Scientist: The target is a phage tail assembly chaperone from Nitrosomonas, and the binder is a nanobody.

Target sequence: MFKIEQQKTVIWPVPVSIPRDGGRITRSTFDAEFELLPQNEFTAIYQQDGGNDEDLLRRVLVGWQGVADPDGDPFDYSEERRELLIGIPYVRTALVSAYLDCSFGKAAARKN

Starting nanobody: QVQLVESGGGLVQAGGSLRLSCAVSGRTDSNYTMGWFRQAPGKEREFVAGIHWRVGLTYVADSAKGRFTISRDNAKNSVYLQMDSLKPEDTALYYCAADTTPSLRPKPSASEYDYWGQGTQVTVSS

Backbone model:
Amino acid sequence: MFKIEQQKTVIWPVPVSIPRDGGRITRSTFDAEFELLPQNEFTAIYQQDGGNDEDLLRRVLVGWQGVADPDGDPFDYSEERRELLIGIPYVRTALVSAYLDCSFGKAAARKN
Amino acid sequence: QVQLVESGGGLVQAGGSLRLSCAVSGRTDSNYTMGWFRQAPGKEREFVAGIHWRVGLTYVADSAKGRFTISRDNAKNSVYLQMDSLKPEDTALYYCAADTTPSLRPKPSASEYDYWGQGTQVTVSS
């Protein structure tokens, strides 16, 4: 039986591909807390003038776990720190990809 | 590497219809933006329509609104451009393009696309 859930957020893994010297890639994963949007709200973000991925993430990224600053200390979620993360292109790309997996389902988009 | 092959071009009278197809291969995920562009002789390559593969968000240039529809078929790994109410001004070489960055924003600039097909000619006679 499918049940419409009252909960508004989901904790979801975000695999990040981090560029390193010499063209190497380091992979690391943190957990994001995403608010899952109804389709009409999702579409409206991109149909507004100047709509972009940062606006999506400002709306849906509402927490995280497993993020550290350069000194290795926890980099706890805040709206100011969210702006720092989404400003990093490879982090923003990872967050968008993870949100799409979480919200739209991975297997349906690849093959039907 | 993504490979794109267009088909479906041809000669058609004004007011007629054509459906262009773009077969996509080498794709490893669904976070692609696909675009149709066109280039008439002596003109710059011009955005026609775009679609995000996974979510189906579409964008259509003003010159094509109401006449052209972009769509995709996941089972066939193909993107389509349905062109109705064709005008002589629509005569051009039509290109399929792909950008593999997982971004959902509109991408009307050709410089944002890394992969291109060879094009299919559409000729609309008056």

What is the site like?

Colleague: It is mostly helical, mixing hydrophobic and polar side chains. Numbering sequentially along each chain, without an antibody scheme, the binder's CDR2 meets target Phe42, Thr43, Tyr46, Leu100, Asp101 and Phe104. CDR3 shares part of that surface and reaches target Asp53 and Thr93, while CDR1 hydrogen-bonds to target Ser97. All structures and outcomes here are computed, not measured.

Scientist: Each variant is compared with the best design so far, the parent. What about D29F, at a CDR1 aspartate with no stable target contact?

Colleague: It ranks worse, and the complex cannot be modelled reliably. The contacts offer no explanation.

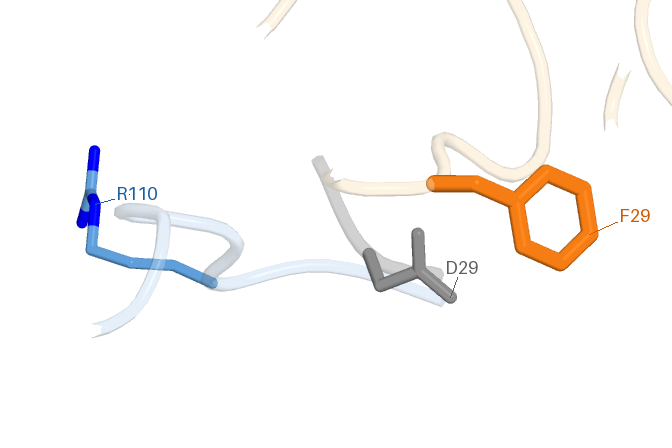
D29F near target Arg110, with the old side chain gray, the new one orange and target residues blue. Dashes in these pictures mark polar contacts in a single prediction; only those that persist from model to model count as bonds in the text.

Scientist: Next come H52M, R54W and Y59M in CDR2. Binder His52 grazes target Leu100, and binder Tyr59 grazes target Tyr46. Binder Arg54 lies against target Leu100 and forms a salt bridge with Asp101.

Colleague: This scores far below the parent, with no dependable placement. Bulky tryptophan may fit poorly, but the three swaps cannot be separated.

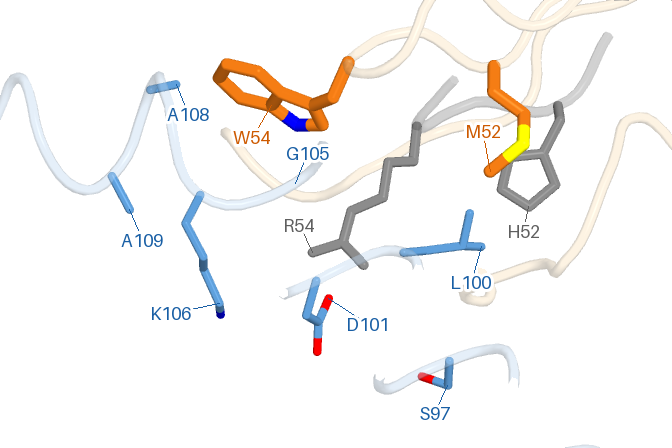
R54W and H52M, with target residues including Leu100 and Asp101.

Scientist: And R105N in CDR3? The arginine only skims target Tyr46, Gly51, Asn52 and Asp53.

Colleague: It ranks far better and becomes the parent. The asparagine settles against target Asn52 and Asp53, hydrogen-bonding to the latter's backbone. A compact polar side chain probably fits here more easily than long, flexible arginine.

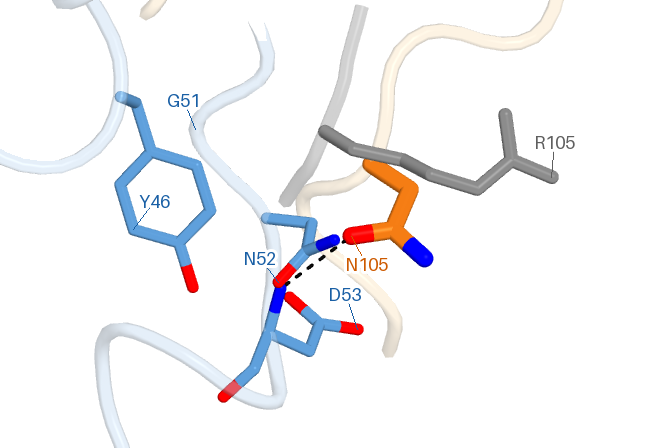
R105N beside target Tyr46, Gly51, Asn52 and Asp53.

Scientist: Consider V55T, L57V and S103Y. In CDR2, the valine contacts target Phe42 and Phe104, and the leucine target Thr43 and Tyr46. The CDR3 serine hydrogen-bonds to target Asp53.

Colleague: Together they are expected to reduce affinity greatly, and no convincing complex emerges. Polarity beside the phenylalanines, a shorter hydrophobic side chain or loss of the serine's bond could each contribute.

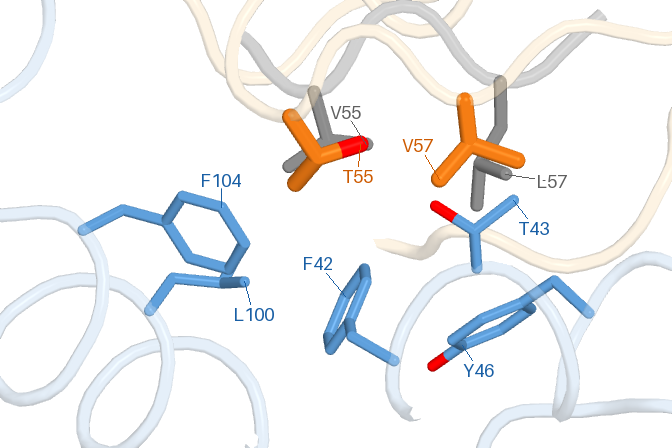
V55T and L57V near target Phe42, Thr43, Tyr46 and Phe104.

Scientist: What does N31T do? In this parent, the CDR1 asparagine lightly brushes target Ser97, Leu100 and Asp101.

Colleague: It scores about level with the parent and is not kept. The threonine makes no lasting contact, suggesting those light touches contribute little.

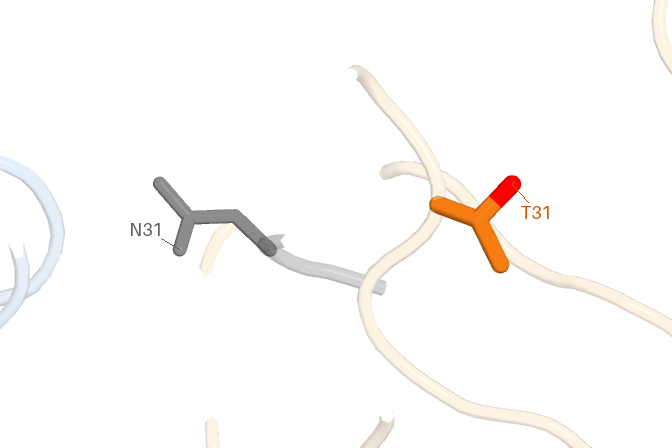
N31T, with the old binder laid onto the new pose and no target residue near enough to draw.

Scientist: How about R54Y with D99L? Binder Arg54 now rests against target Leu100 and Lys106, pairs with Asp101 and hydrogen-bonds to Gly105's backbone. Asp99 in CDR3 has no regular target partner.

Colleague: The ranking hardly changes, so the parent stays. The tyrosine meets target Ala109, the leucine finds no partner, and the binder shifts. Its Tyr32 gains target Leu100, its Thr58 backbone and Tyr59 engage target Gln47, and its Asn105 loses its earlier contacts with target Asn52 and Asp53. Gains and losses may cancel.

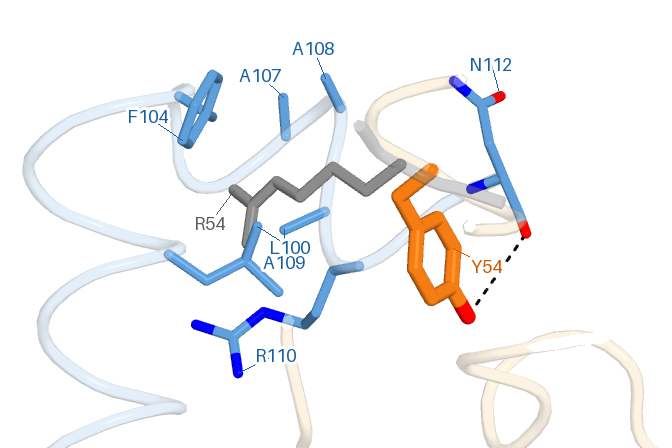
R54Y among target residues including Leu100, Phe104 and Ala109.

Scientist: Take S30N, R54G and P102Y. The CDR1 serine grazes target Ala107, the arginine has those same contacts, and the CDR3 proline sits on target Thr93 and Ser97.

Colleague: That variant ranks worse. In a shifted pose, the asparagine bonds to target Ala107's backbone, the glycine merely brushes target Ala108, and the tyrosine keeps only target Thr93. Losing the arginine's interactions without a replacement may be the cost, though no swap is isolated.

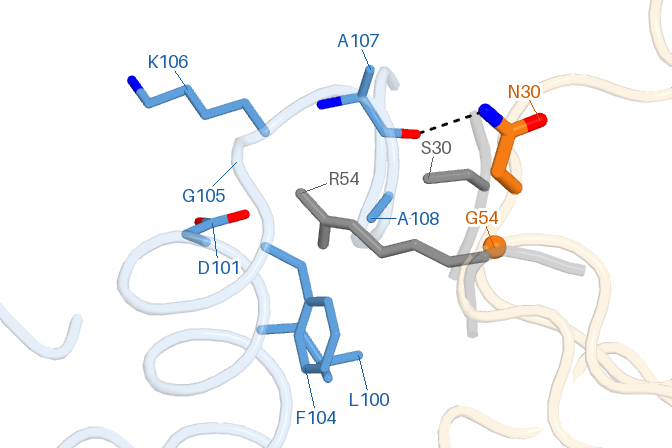
R54G and S30N near target Leu100, Asp101, Ala107 and Ala108.

Scientist: Suppose N31T, R54Y and D99L come together. Again the asparagine has only glancing contacts, the arginine holds target Leu100, Asp101, Gly105 and Lys106, and the aspartate is unengaged.

Colleague: This scores above the parent, and all three carry forward. Binder Tyr54 lies against target Leu100, Lys106 and Arg110, while the other new residues make no steady contact. The pose shifts, with the same gains at binder Tyr32, Thr58 and Tyr59 and losses at Asn105 as before. The ring may sit better against leucine and lysine's hydrocarbon stem. Neither N31T nor the other pair helps separately, and the contacts don't explain why they cooperate.

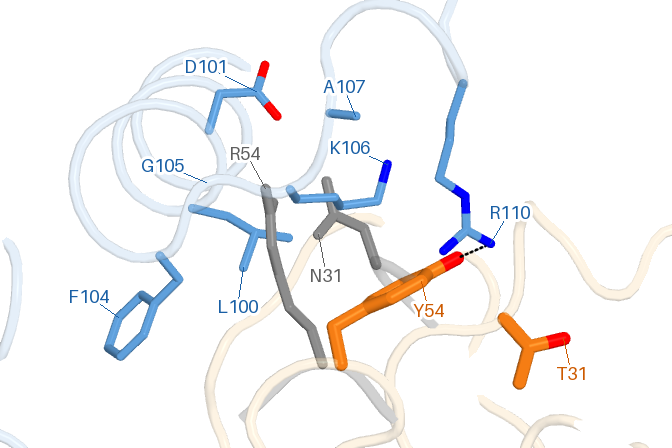
R54Y and N31T, with target residues including Leu100, Lys106 and Arg110.

Scientist: What about L104V? This CDR3 leucine nestles among target Phe42, Tyr46, Leu56, Val96 and Leu100, its backbone bonded to Asp53.

Colleague: It ranks far worse. Valine keeps the backbone bond but loses target Phe42 and Val96. Binder Tyr54 also loses target Leu100, and binder Val55 target Phe42. Valine seems too short to fill this hydrophobic pocket.

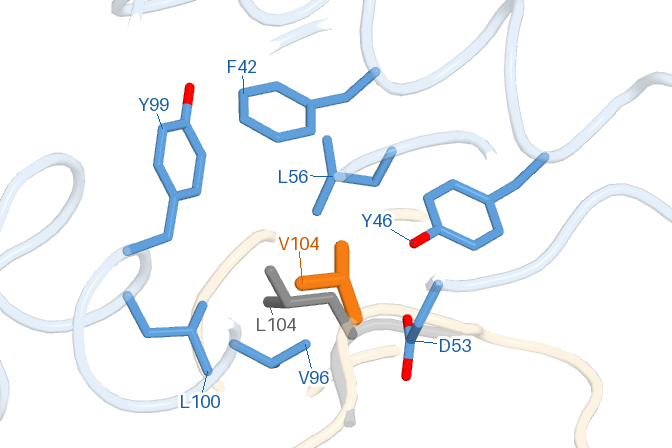
L104V among target Phe42, Tyr46, Leu56, Val96 and Leu100.

Scientist: And L104V in that pocket alongside T58D? The CDR2 threonine's backbone hydrogen-bonds to target Gln47.

Colleague: The pair also scores far below the parent. Aspartate preserves the backbone bond. Valine reaches target Phe42 this time but still misses Val96, and the same CDR2 contacts disappear. The shortened side chain probably suffices to explain the drop.

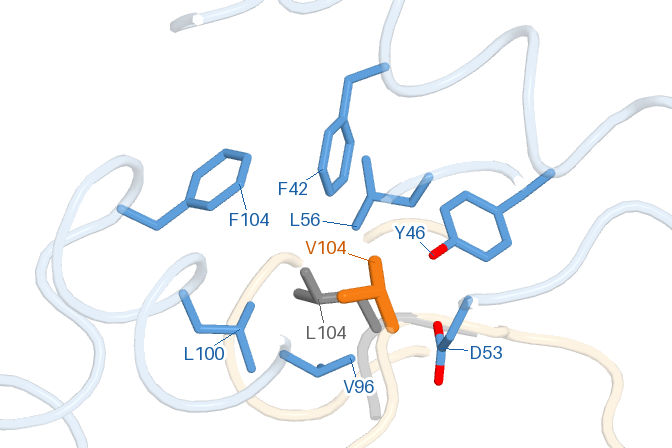
L104V with target Phe42, Tyr46, Val96 and Leu100.

Scientist: What happens with V55F, where the binder's valine touches target Phe42 and Phe104?

Colleague: It is expected to reduce affinity sharply, and the binder has no reliable placement. Aromatic rings often pack well together, but this space probably cannot hold another.

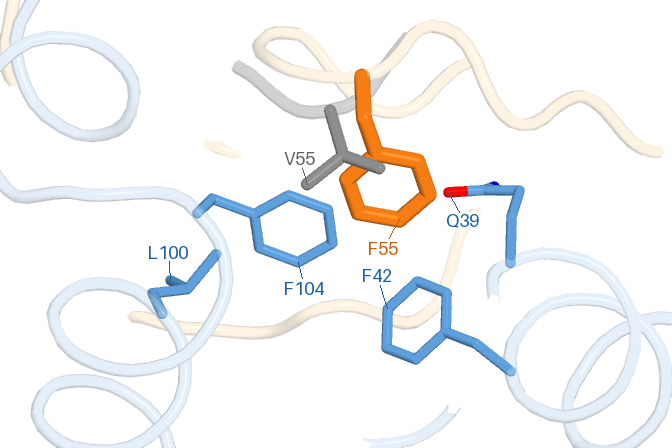
V55F near target Gln39, Phe42, Leu100 and Phe104.

Scientist: Now H52S with A110E. The CDR2 histidine skims target Leu100, and the CDR3 alanine has no stable target contact.

Colleague: This ranks better, and both swaps join the parent. Neither new residue contacts the target consistently, so the contacts don't explain the gain, and neither swap can be credited alone.

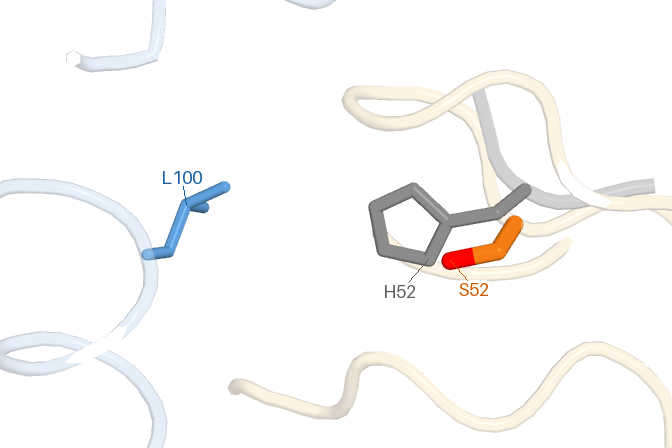
H52S near target Leu100.

Scientist: How do Y54F, S103Y and N105D fare? The tyrosine now contacts target Leu100 and Lys106, and the serine bonds to target Asp53. The asparagine leans on target Tyr46, with its own backbone bonded to Asp53.

Colleague: They rank far worse. The phenylalanine meets target Leu100 and Ala109, and the aspartate keeps its predecessor's contacts and adds target Asn52. Binder Tyr103 loses the serine's bond, and binder Tyr59 leaves target Gln47. The missing bond and a negative charge beside target Asp53 are both plausible causes.

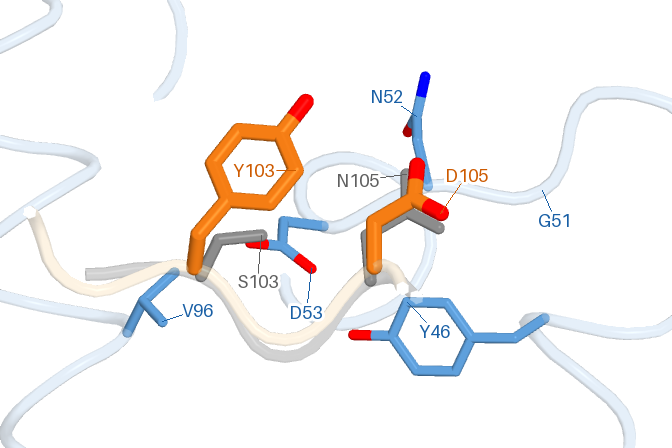
N105D and S103Y near target Tyr46, Asn52, Asp53 and Val96.

Scientist: Then Y32W, V55M and L104W? The CDR1 tyrosine brushes target Leu100 and Lys106, and the valine meets target Phe42 and Phe104. The leucine contacts target Phe42, Val96 and Leu100, with its backbone bonded to Asp53.

Colleague: The variant falls far below the parent, without a trustworthy pose. Every swap adds bulk, so crowding is likely, though its location is uncertain.

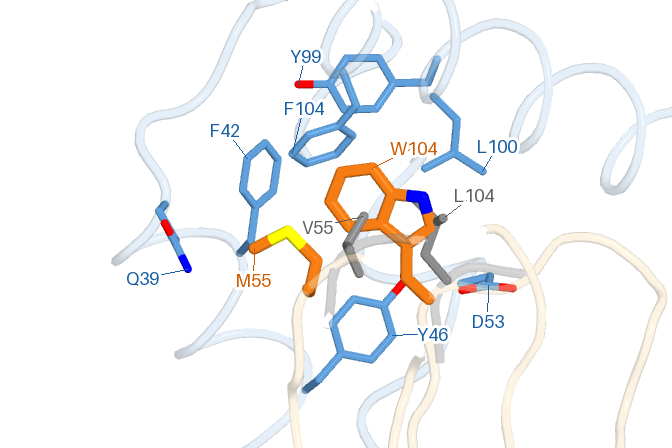
L104W and V55M near target Phe42, Tyr46, Leu100 and Phe104.

Scientist: What of L57V, Y59F and L104Y? Binder Leu57 rests on target Thr43 and Tyr46, binder Tyr59 on target Gln47, and binder Leu104 in its pocket.

Colleague: A large reduction in affinity is expected. The valine contacts target Phe42 and Thr43, and the phenylalanine only grazes target Tyr46 and Gln47. The new tyrosine touches much of the pocket and bonds to the backbones of target Tyr99 and Leu100, yet binder Tyr54 loses target Leu100. Added pocket contacts apparently don't compensate for disturbed CDR2 packing, though the swaps aren't separated.

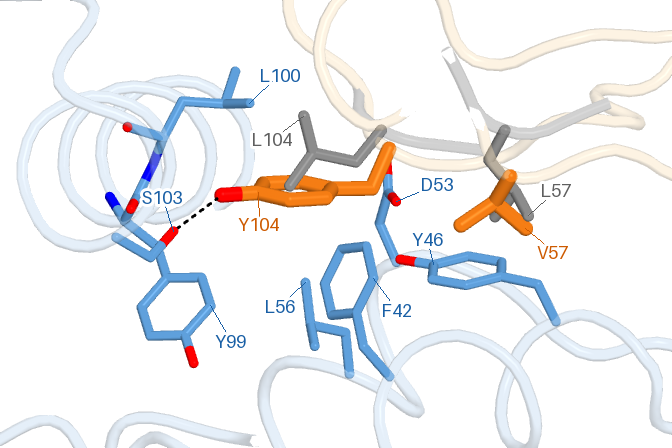
L104Y and L57V near target Phe42, Tyr46, Tyr99 and Leu100.

Scientist: Consider T58Y and N105H. The threonine's backbone bonds to target Gln47, and the asparagine engages target Tyr46 and Asp53.

Colleague: This ranks far worse. The tyrosine has no steady partner, and the histidine turns to target Asn52 and Gly51's backbone. Binder Thr28, Thr31 and Trp53 gain target Arg110, but binder Tyr59 loses target Gln47 and binder Leu104 loses target Val96. The pair seems to trade central contacts for peripheral ones.

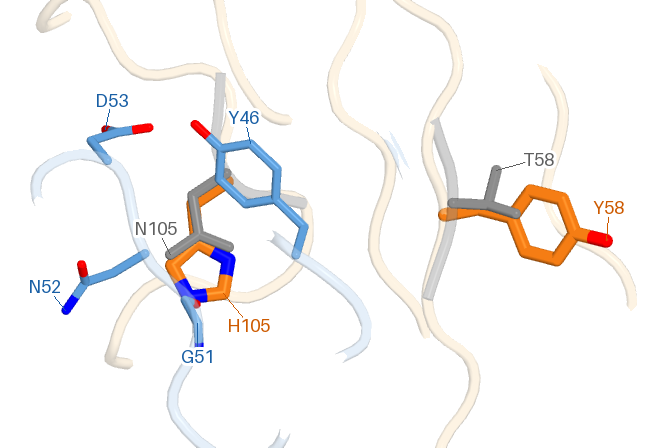
N105H and T58Y, with target Tyr46, Gly51, Asn52 and Asp53.

Scientist: And S103H alone, replacing the serine that hydrogen-bonds to target Asp53?

Colleague: It scores far below the parent. Histidine only brushes target Asp53 and Val96, and the bond is gone. A small hydroxyl probably reaches the carboxylate where a ring cannot, consistent with both variants containing S103Y.

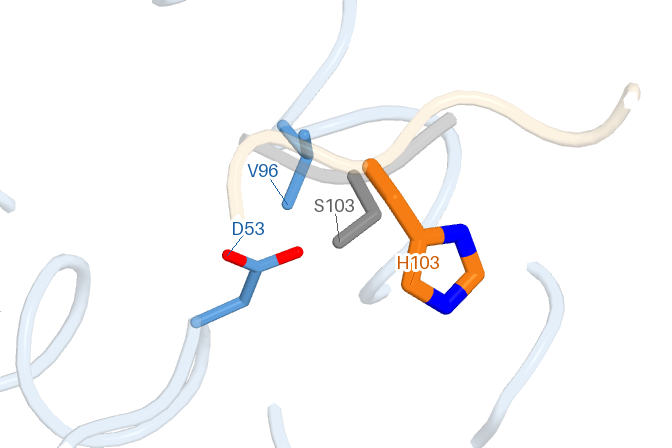
S103H beside target Asp53 and Val96.

Scientist: What about P102V with N105S? The proline lies on target Thr93 and Ser97, and the asparagine contacts target Tyr46 and, through its backbone, Asp53.

Colleague: Predicted affinity is about unchanged, so the parent stays. Both replacements preserve those contacts, the valine adds target Val96, and binder Lys107 bonds to target Gln48's backbone. Compact residues of similar character appear tolerated.

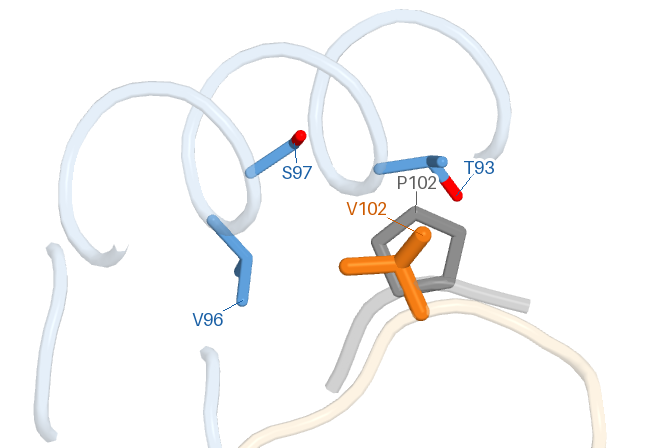
P102V beside target Thr93, Val96 and Ser97.

Scientist: Which design ranks best overall?

Colleague: The one carrying N31T, H52S, R54Y, D99L, R105N and A110E. It ranks far better than the start, and its interface is predicted with confidence.

Its sequence: QVQLVESGGGLVQAGGSLRLSCAVSGRTDSTYTMGWFRQAPGKEREFVAGISWYVGLTYVADSAKGRFTISRDNAKNSVYLQMDSLKPEDTALYYCAALTTPSLNPKPSESEYDYWGQGTQVTVSS

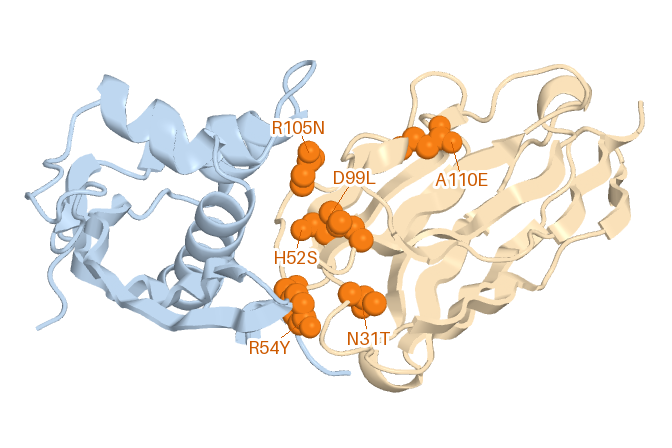
The final complex, with the target pale blue, the binder pale orange and side chains that differ from the start as orange spheres.

Scientist: So what does this target want from a binder?

Colleague: The predictions favor closely fitted hydrophobic side chains: leucine at binder position 104 against target Phe42, Val96 and Leu100, and valine at 55 against target Phe42 and Phe104. Binder Leu57 extends that patch over target Thr43 and Tyr46.

Around target Asp53, they favor a hydrogen-bonding serine at binder position 103 and a small, neutral polar residue at 105, with proline or valine at 102 over target Thr93 and Ser97. Binder Thr58 and Tyr59 hold target Gln47. Binder Tyr54 covers target Leu100 and Lys106, though it ranks better only with its companion swaps.

The predictions argue against shortening binder Leu104, placing rings at 55 or 103, or keeping arginine at 105. Rings at 104 and aspartate or histidine at 105 also look unfavorable, although they appear only alongside other swaps.